# Reshaping a nanobody against an arsenate reductase family protein

The target is an arsenate reductase family protein. Its binding site is a mostly helical surface that mixes acidic side chains with nonpolar ones.

Target sequence: MYDFYEYPKCSTCRKAKATLDNLDIDYKAIDIKLNPPTAEQFEKWFEEVPVKKFFNTSGLVYREMGLKDKLADLNEHEAAELLASNGMLVKRPLMVKDNKIVLIGFKEEAYQALAQ

Starting nanobody (VHH): DVQLVESGGGLVQAGGSLRLSCAASGFTFTTLLEYWGRQAPGKGREWVSGINGITGHIAYASSVKGRFTISRDNAKNTLYLQMNNLKPEDTALYYCVKWVLPLGGGGTSYSLVKYWGQGTQVTVSS

Structure prediction before any mutation:
Amino acid sequence: MYDFYEYPKCSTCRKAKATLDNLDIDYKAIDIKLNPPTAEQFEKWFEEVPVKKFFNTSGLVYREMGLKDKLADLNEHEAAELLASNGMLVKRPLMVKDNKIVLIGFKEEAYQALAQ
Amino acid sequence: DVQLVESGGGLVQAGGSLRLSCAASGFTFTTLLEYWGRQAPGKGREWVSGINGITGHIAYASSVKGRFTISRDNAKNTLYLQMNNLKPEDTALYYCVKWVLPLGGGGTSYSLVKYWGQGTQVTVSS
Repeated sequence: MYDFYEYPKCSTCRKAKATLDNLDIDYKAIDIKLNPPTAEQFEKWFEEVPVKKFFNTSGLVYREMGLKDKLADLNEHEAAELLASNGMLVKRPLMVKDNKIVLIGFKEEAYQALAQ
Repeated sequence: DVQLVESGGGLVQAGGSLRLSCAASGFTFTTLLEYWGRQAPGKGREWVSGINGITGHIAYASSVKGRFTISRDNAKNTLYLQMNNLKPEDTALYYCVKWVLPLGGGGTSYSLVKYWGQGTQVTVSS
């Protein structure tokens, strides 16, 4: 069973959720604003996925903090802690299984591949 | 004017203890992240221990876990690092870092800012 981190008001997350339902894939929906992944989870995921991939660069919080100009100055510990502190900084949706990042963002082809 | 000033370094025998302080002044802001780093001669910077000001999460590098304790005195706006059972490999320049959101931008937005101090030297003799 997958952990599906979403922001319920996000249209991309709603498309991803509908795709999971159509594929009959078991998942637990987690509101990323209320229950973001922990810093320890992000640090584990950074071992396989670049840090920048986890940031919601089109988001209001990202822009208001001026993170575009600061991202290169963050080490992995700082980035993980920052992402854990505000779920609206986190790119969504996220698909996680057994504490491993499976997918970041929504691509229908990638979601279809999960059913195979 | 914003300043971070570290103190408490010095020369100590292996097995000894030191307590580092990082006093912050001139700050009117929300602290998001604060941590201690260190740099040994001829080596890169190493993250040592940090506190997340929003979540309260505390973490330690594996090399210091069980020997070092990070803490904060909010009233004094001071970050501490208690270092016990010091080893020669702990010899380094220790510095503190803070990521903050400045209070009041006069407008509708503010940018995340990083501050760090000059550091305090810790030398552990064998």

All structures and outcomes here come from computation, not experiment. Residues are numbered sequentially along each chain rather than by an antibody scheme.

At the outset, the nanobody's CDR1 loop lies against target E78 and E81, CDR2 meets target E81 and S85, and framework W47 rests on target H77. CDR3 reaches target M65, K70, D73, L74 and E78. Each candidate makes replacements in the parent sequence, the best nanobody so far, and is compared with it.

## CDR3 and the acidic surface beneath CDR1

The first candidate combines T31I in CDR1 with S109V, Y110G and S111P in CDR3, and the modelled interaction gets stronger. Where S109 has no lasting contact, V109 packs against target E64 and M65 and hydrogen-bonds to that glutamate through its backbone. Positions 110 and 111 remain marginal, and I31 makes no steady contact. The valine may help, as may a reshaped loop, but the effects cannot be separated. All four replacements enter the parent sequence.

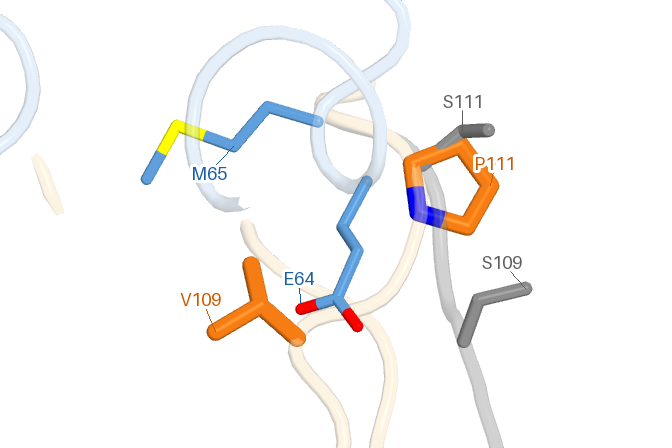
S109V and S111P beside target E64 and M65 (blue), with old side chains gray, new ones orange and the old binder laid onto the new pose. Only one of the repeated predictions is pictured each time, with dashes for its possible hydrogen bonds; some don't hold up in repeat predictions, and the text doesn't count them.

With L33N, G110K and L112F, the modelled interaction becomes much weaker. Binder L33 lies against target E78 and E81, which asparagine only grazes. F112 adds packing with target M65 and L67, K110 stays peripheral, and binder W99 loses its packing against target D73. Glutamate has a nonpolar stem, so losing the leucine that covers it is one plausible cost.

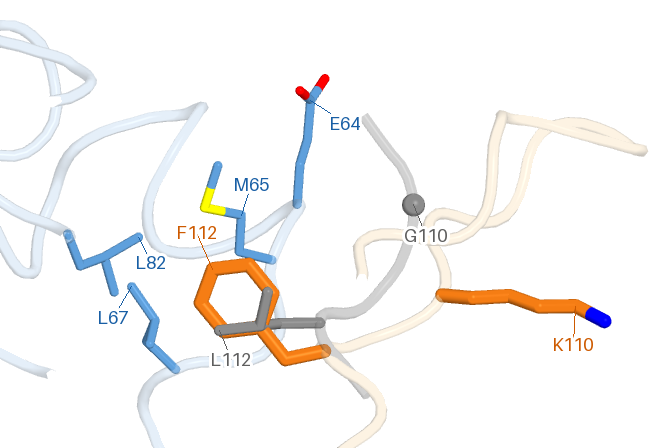
L112F and G110K near target E64, M65, L67 and L82.

L33R alone also leaves the modelled interaction far weaker. No reliable bound arrangement emerges, so arginine's contacts are unknown. A positive charge looks attractive beside target E78 and E81, but this position seems to need a compact hydrophobic group.

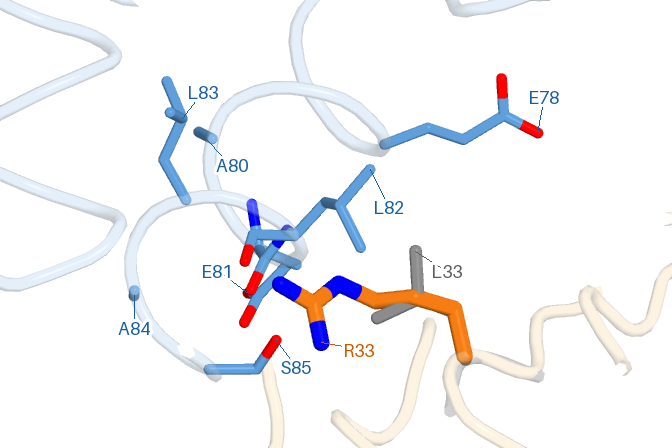
L33R laid onto the earlier design's pose, near target E78, E81, L82 and S85.

The next candidate carries Y35F, N52S and V109S, which weaken the modelled interaction. F35 still packs against target E78 but lacks tyrosine's hydrogen bond. S52 loses asparagine's bonds to target E81, and S109 gives up valine's hold on target E64 and M65. Serine may be too short at 52, though any of these losses could contribute.

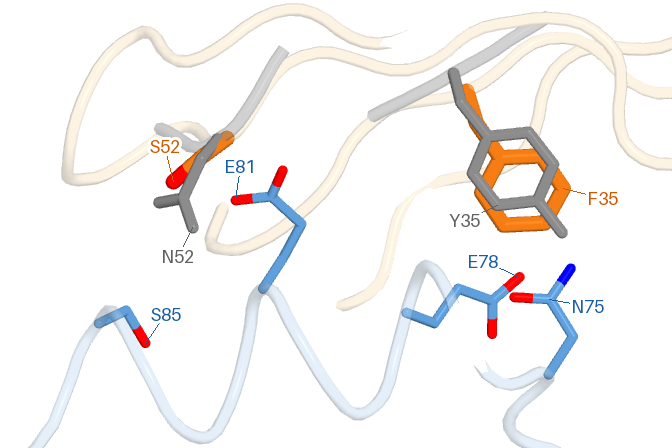
Y35F and N52S with target N75, E78, E81 and S85.

L33P, V97L and T108I together give a weaker modelled interaction. Proline keeps leucine's packing against target E81 but not target E78, which position 97 only brushes before and after. I108 gains contact with target E64 and M65, while binder V109 slips off that methionine. Reduced coverage at 33, or proline's constraint on the backbone, may outweigh the gains.

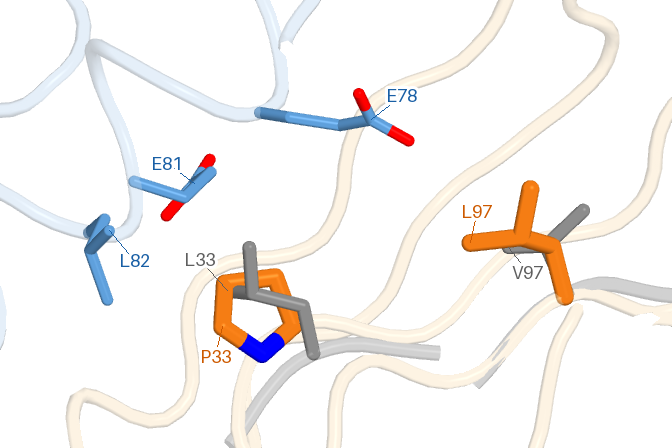
L33P and V97L beside target E78, E81 and L82.

When H57D, V109D and L112F are combined, the modelled interaction gets much weaker, and the nanobody cannot be placed with confidence. In the parent sequence, H57 hydrogen-bonds to target E40 and E81, and V109 lies against target E64. Aspartates would bring negative charge to both acidic patches, making repulsion a reasonable inference.

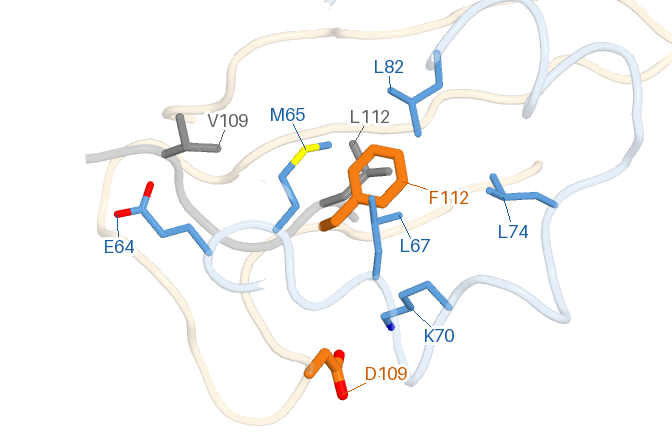
L112F and V109D near target E64, M65, L67 and K70.

## Loop flanks and the surroundings of target E78

L32I, P102G and V113L make the modelled interaction stronger. None of these positions has more than a glancing contact before or after. Elsewhere, binder T108 gains a backbone hydrogen bond to target E64 and binder L112 meets target L82, while binder T55 and V109 lose some packing. The benefit may be indirect, through how the loops settle. All three are carried forward.

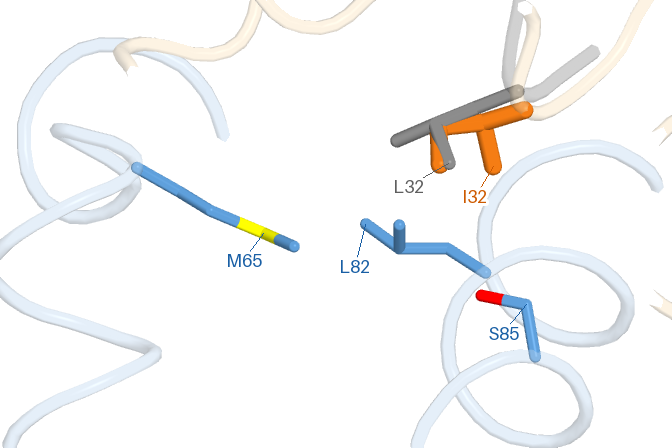
L32I with target M65, L82 and S85.

Y35S, on its own, strengthens the modelled interaction and joins the parent sequence. Tyrosine packs against and hydrogen-bonds to target E78, whereas serine hardly reaches it. Binder W99 gains packing with target K70, binder V109 shifts its packing from target E64 to target M65, and binder L112 leaves target L82. Removing the ring may give its neighbours room: a residue can make good-looking contacts without being the best fit.

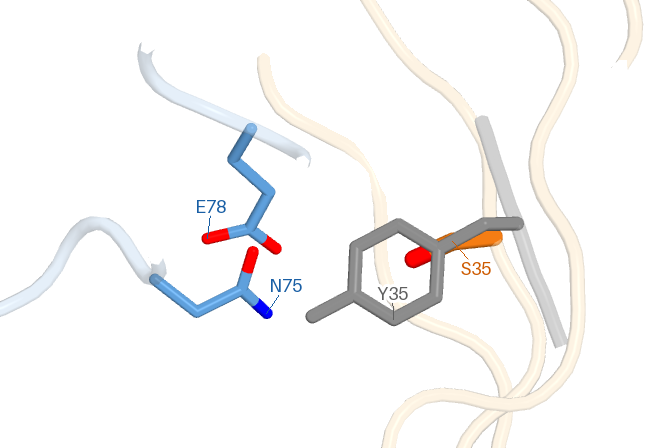
Y35S beside target N75 and E78.

## Packing along the target's helices

With T108I alone, the modelled interaction is essentially unchanged. Threonine skims target E64, while isoleucine bonds to it through the backbone and packs against target L60. These extra contacts bring no evident benefit, so T108 stays.

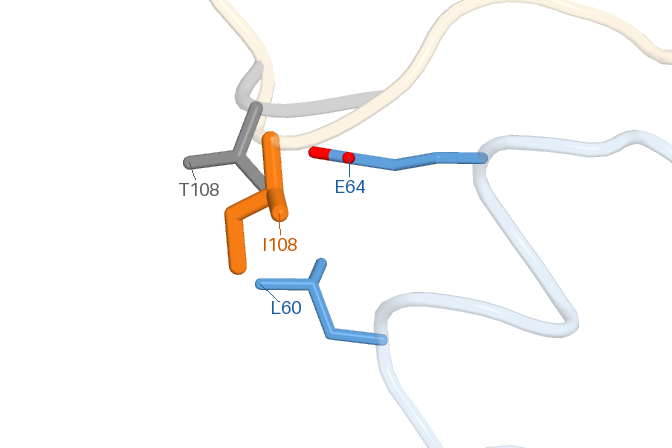
T108I beside target L60 and E64.

L33I leaves the modelled interaction about as strong as before. Isoleucine covers target E78 and E81 as leucine does, suggesting that similar size and hydrophobicity suffice here. The parent sequence keeps L33.

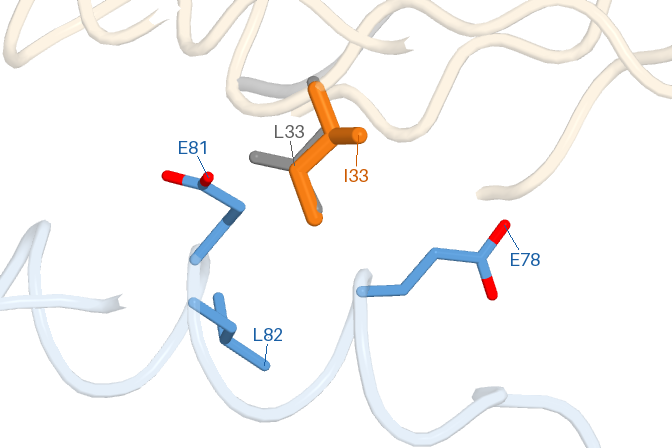
L33I with target E78, E81 and L82.

A candidate bearing L33F, L101R, G107F and K114Y has a far weaker modelled interaction. F33 extends its packing to target L82, Y114 settles against target D73, and F107 finds no steady partner. R101 loses leucine's contact with target M65. Giving up that hydrophobic pairing may be costly, or the ring at 33 may be too bulky.

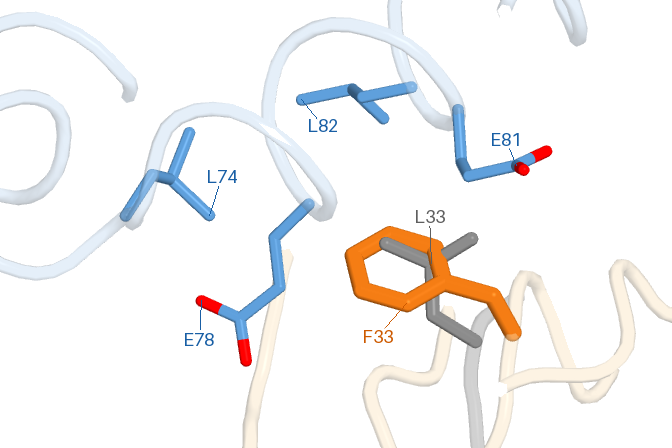
L33F near target L74, E78, E81 and L82.

V109I makes little difference to the modelled interaction and is not kept. Isoleucine preserves the backbone bond to target E64 and the contact with target M65, adding packing against target V61 and E64. Valine apparently supplies enough bulk already.

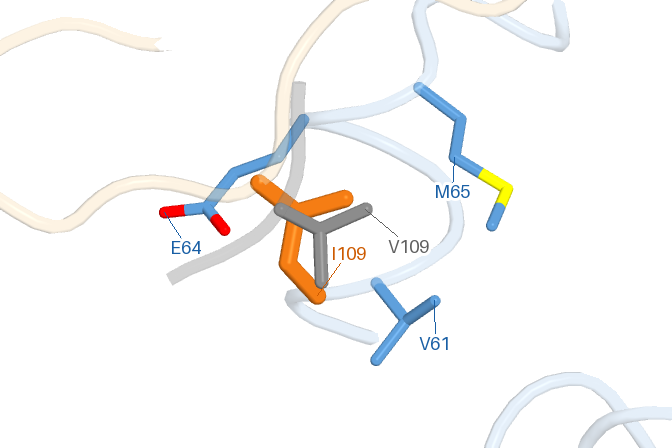
V109I beside target V61, E64 and M65.

After I54L, G107K and T108I, the modelled interaction holds roughly level. L54 rests on target S85 as isoleucine does, and K107 has no stable contact. I108 packs against target E64 and M65 as binder V109 loses its hold on them, while binder K114 gains a bond to the backbone of target D73. This looks like an even trade, and the parent sequence stands.

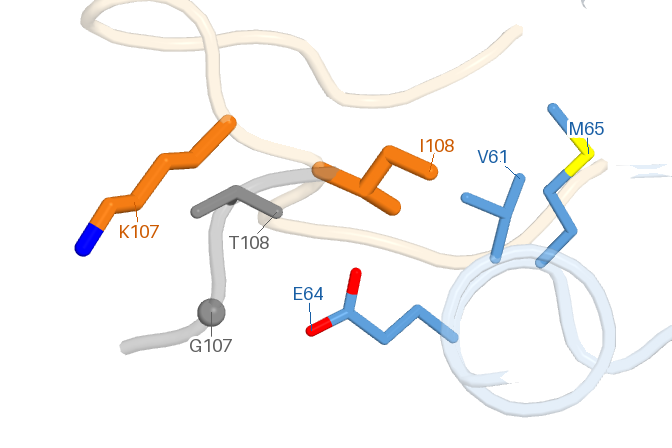
T108I and G107K near target V61, E64 and M65, with the old binder laid onto the new pose.

## The CDR2 edge and the ends of CDR3

I32L, A59H, L101I and K114N weaken the modelled interaction greatly. L32 remains marginal, I101 retains contact with target M65, and N114 gains a hydrogen bond to target K70. H59 brushes target A39, E40, E43 and E81, of which alanine approaches only the last. The contacts do not explain so large a decline.

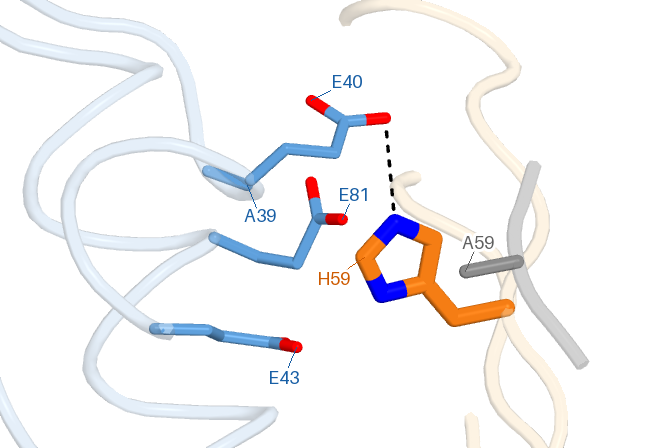
A59H near target A39, E40, E43 and E81.

Combining H57V, V97E and W99K yields a much weaker modelled interaction, with no dependable bound structure. Valine cannot reproduce histidine's side-chain hydrogen bonding near target E40 and E81, and E97 would put an acid close to target E78. K99 removes the broad ring that spans target K70, D73, L74 and E78. Each is a plausible cause.

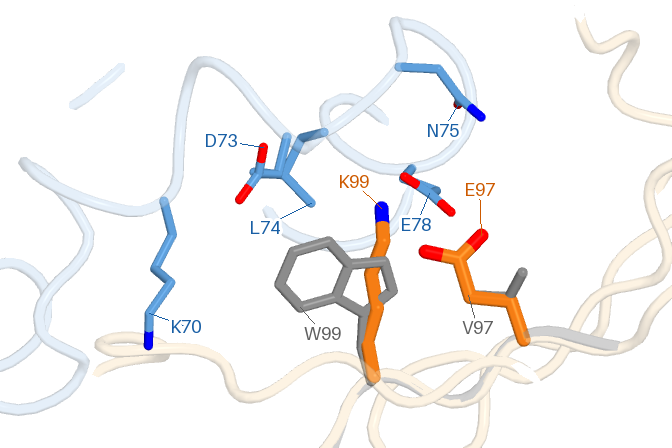
W99K and V97E laid onto the earlier design's pose, near target K70, D73, L74 and E78.

For S35R, H57R, G110I and L112V, the modelled interaction is again far weaker, and the nanobody's placement is uncertain. In the parent sequence, S35 and G110 scarcely meet the target, H57 bonds to target E40 and E81, and L112 engages target M65 and K70. Three replacements add bulk, so crowding may override any attraction between arginine and the acidic surface.

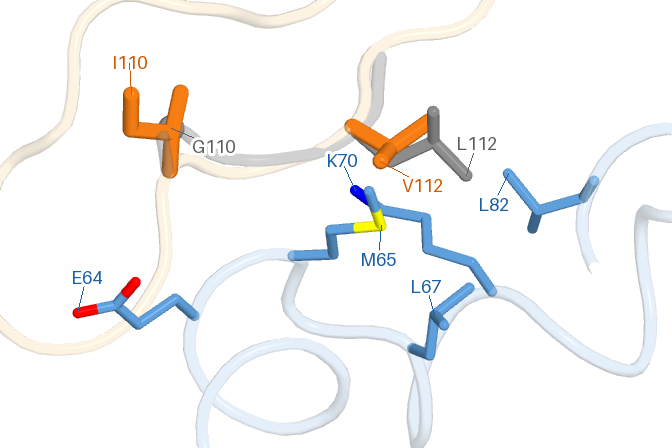
L112V and G110I laid onto the earlier design's pose, near target E64, M65, L67 and K70.

I32V, I54V, V109A and L112I leave the modelled interaction much the same and are not adopted. V32 stays peripheral, and V54 still meets target S85. A109 loses packing with target M65 but keeps the backbone bond to target E64. I112 keeps its bond to target M65, loses the one to target K70 and packs more widely. Gains and losses may balance.

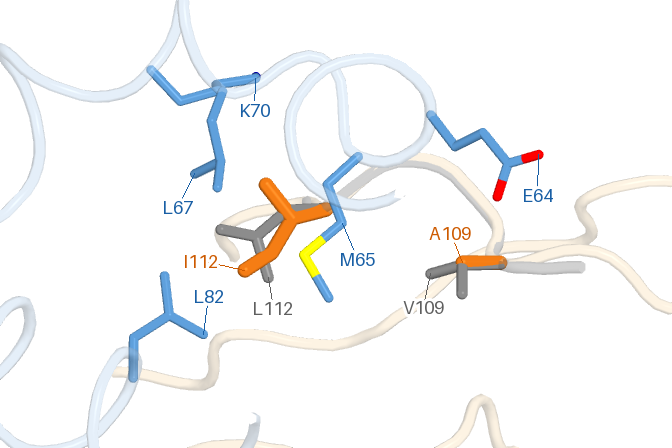
L112I and V109A with target E64, M65, L67, K70 and L82.

## The interface as a whole

The best design is the candidate that adds Y35S to T31I, L32I, P102G, S109V, Y110G, S111P and V113L. Its modelled interaction is much stronger than the starting nanobody's, and its interface is predicted with confidence.

Final sequence: DVQLVESGGGLVQAGGSLRLSCAASGFTFTIILESWGRQAPGKGREWVSGINGITGHIAYASSVKGRFTISRDNAKNTLYLQMNNLKPEDTALYYCVKWVLGLGGGGTVGPLLKYWGQGTQVTVSS

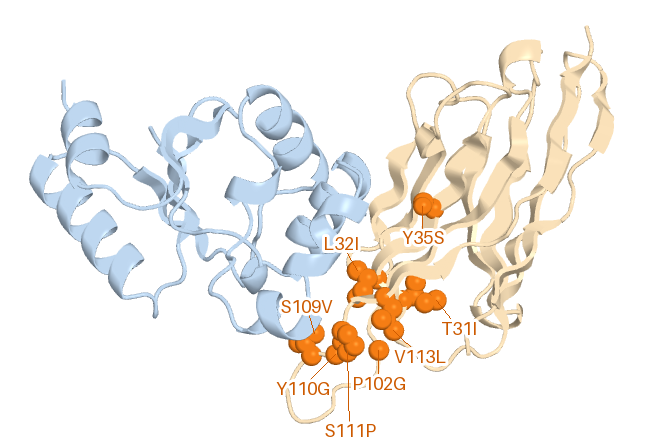
The final complex, with the target pale blue, the binder pale orange and side chains that differ from the start as orange spheres.

The predictions favor a binder that meets this target's glutamates with fitted packing and hydrogen bonds. Over target E78 and E81, that means leucine or isoleucine at binder position 33, with serine preferred to tyrosine at 35. Binder N52 and H57 supply polar bonds to target E81, with the histidine also reaching target E40. Binder W99 provides a broad aromatic surface, and binder L101 a hydrophobic partner for target M65. These four appear worth preserving, although each is replaced only alongside other residues.

Around target E64 and M65, the favored designs keep backbone hydrogen bonds and aliphatic side chains at binder positions 109 and 112, with some freedom in size. Binder position 54, against target S85, is similarly tolerant. The predictions argue against arginine at 33 and, less directly, against acids facing the glutamates or bulky charged groups at 35 and 57. They give no reason to add contacts merely to have more of them.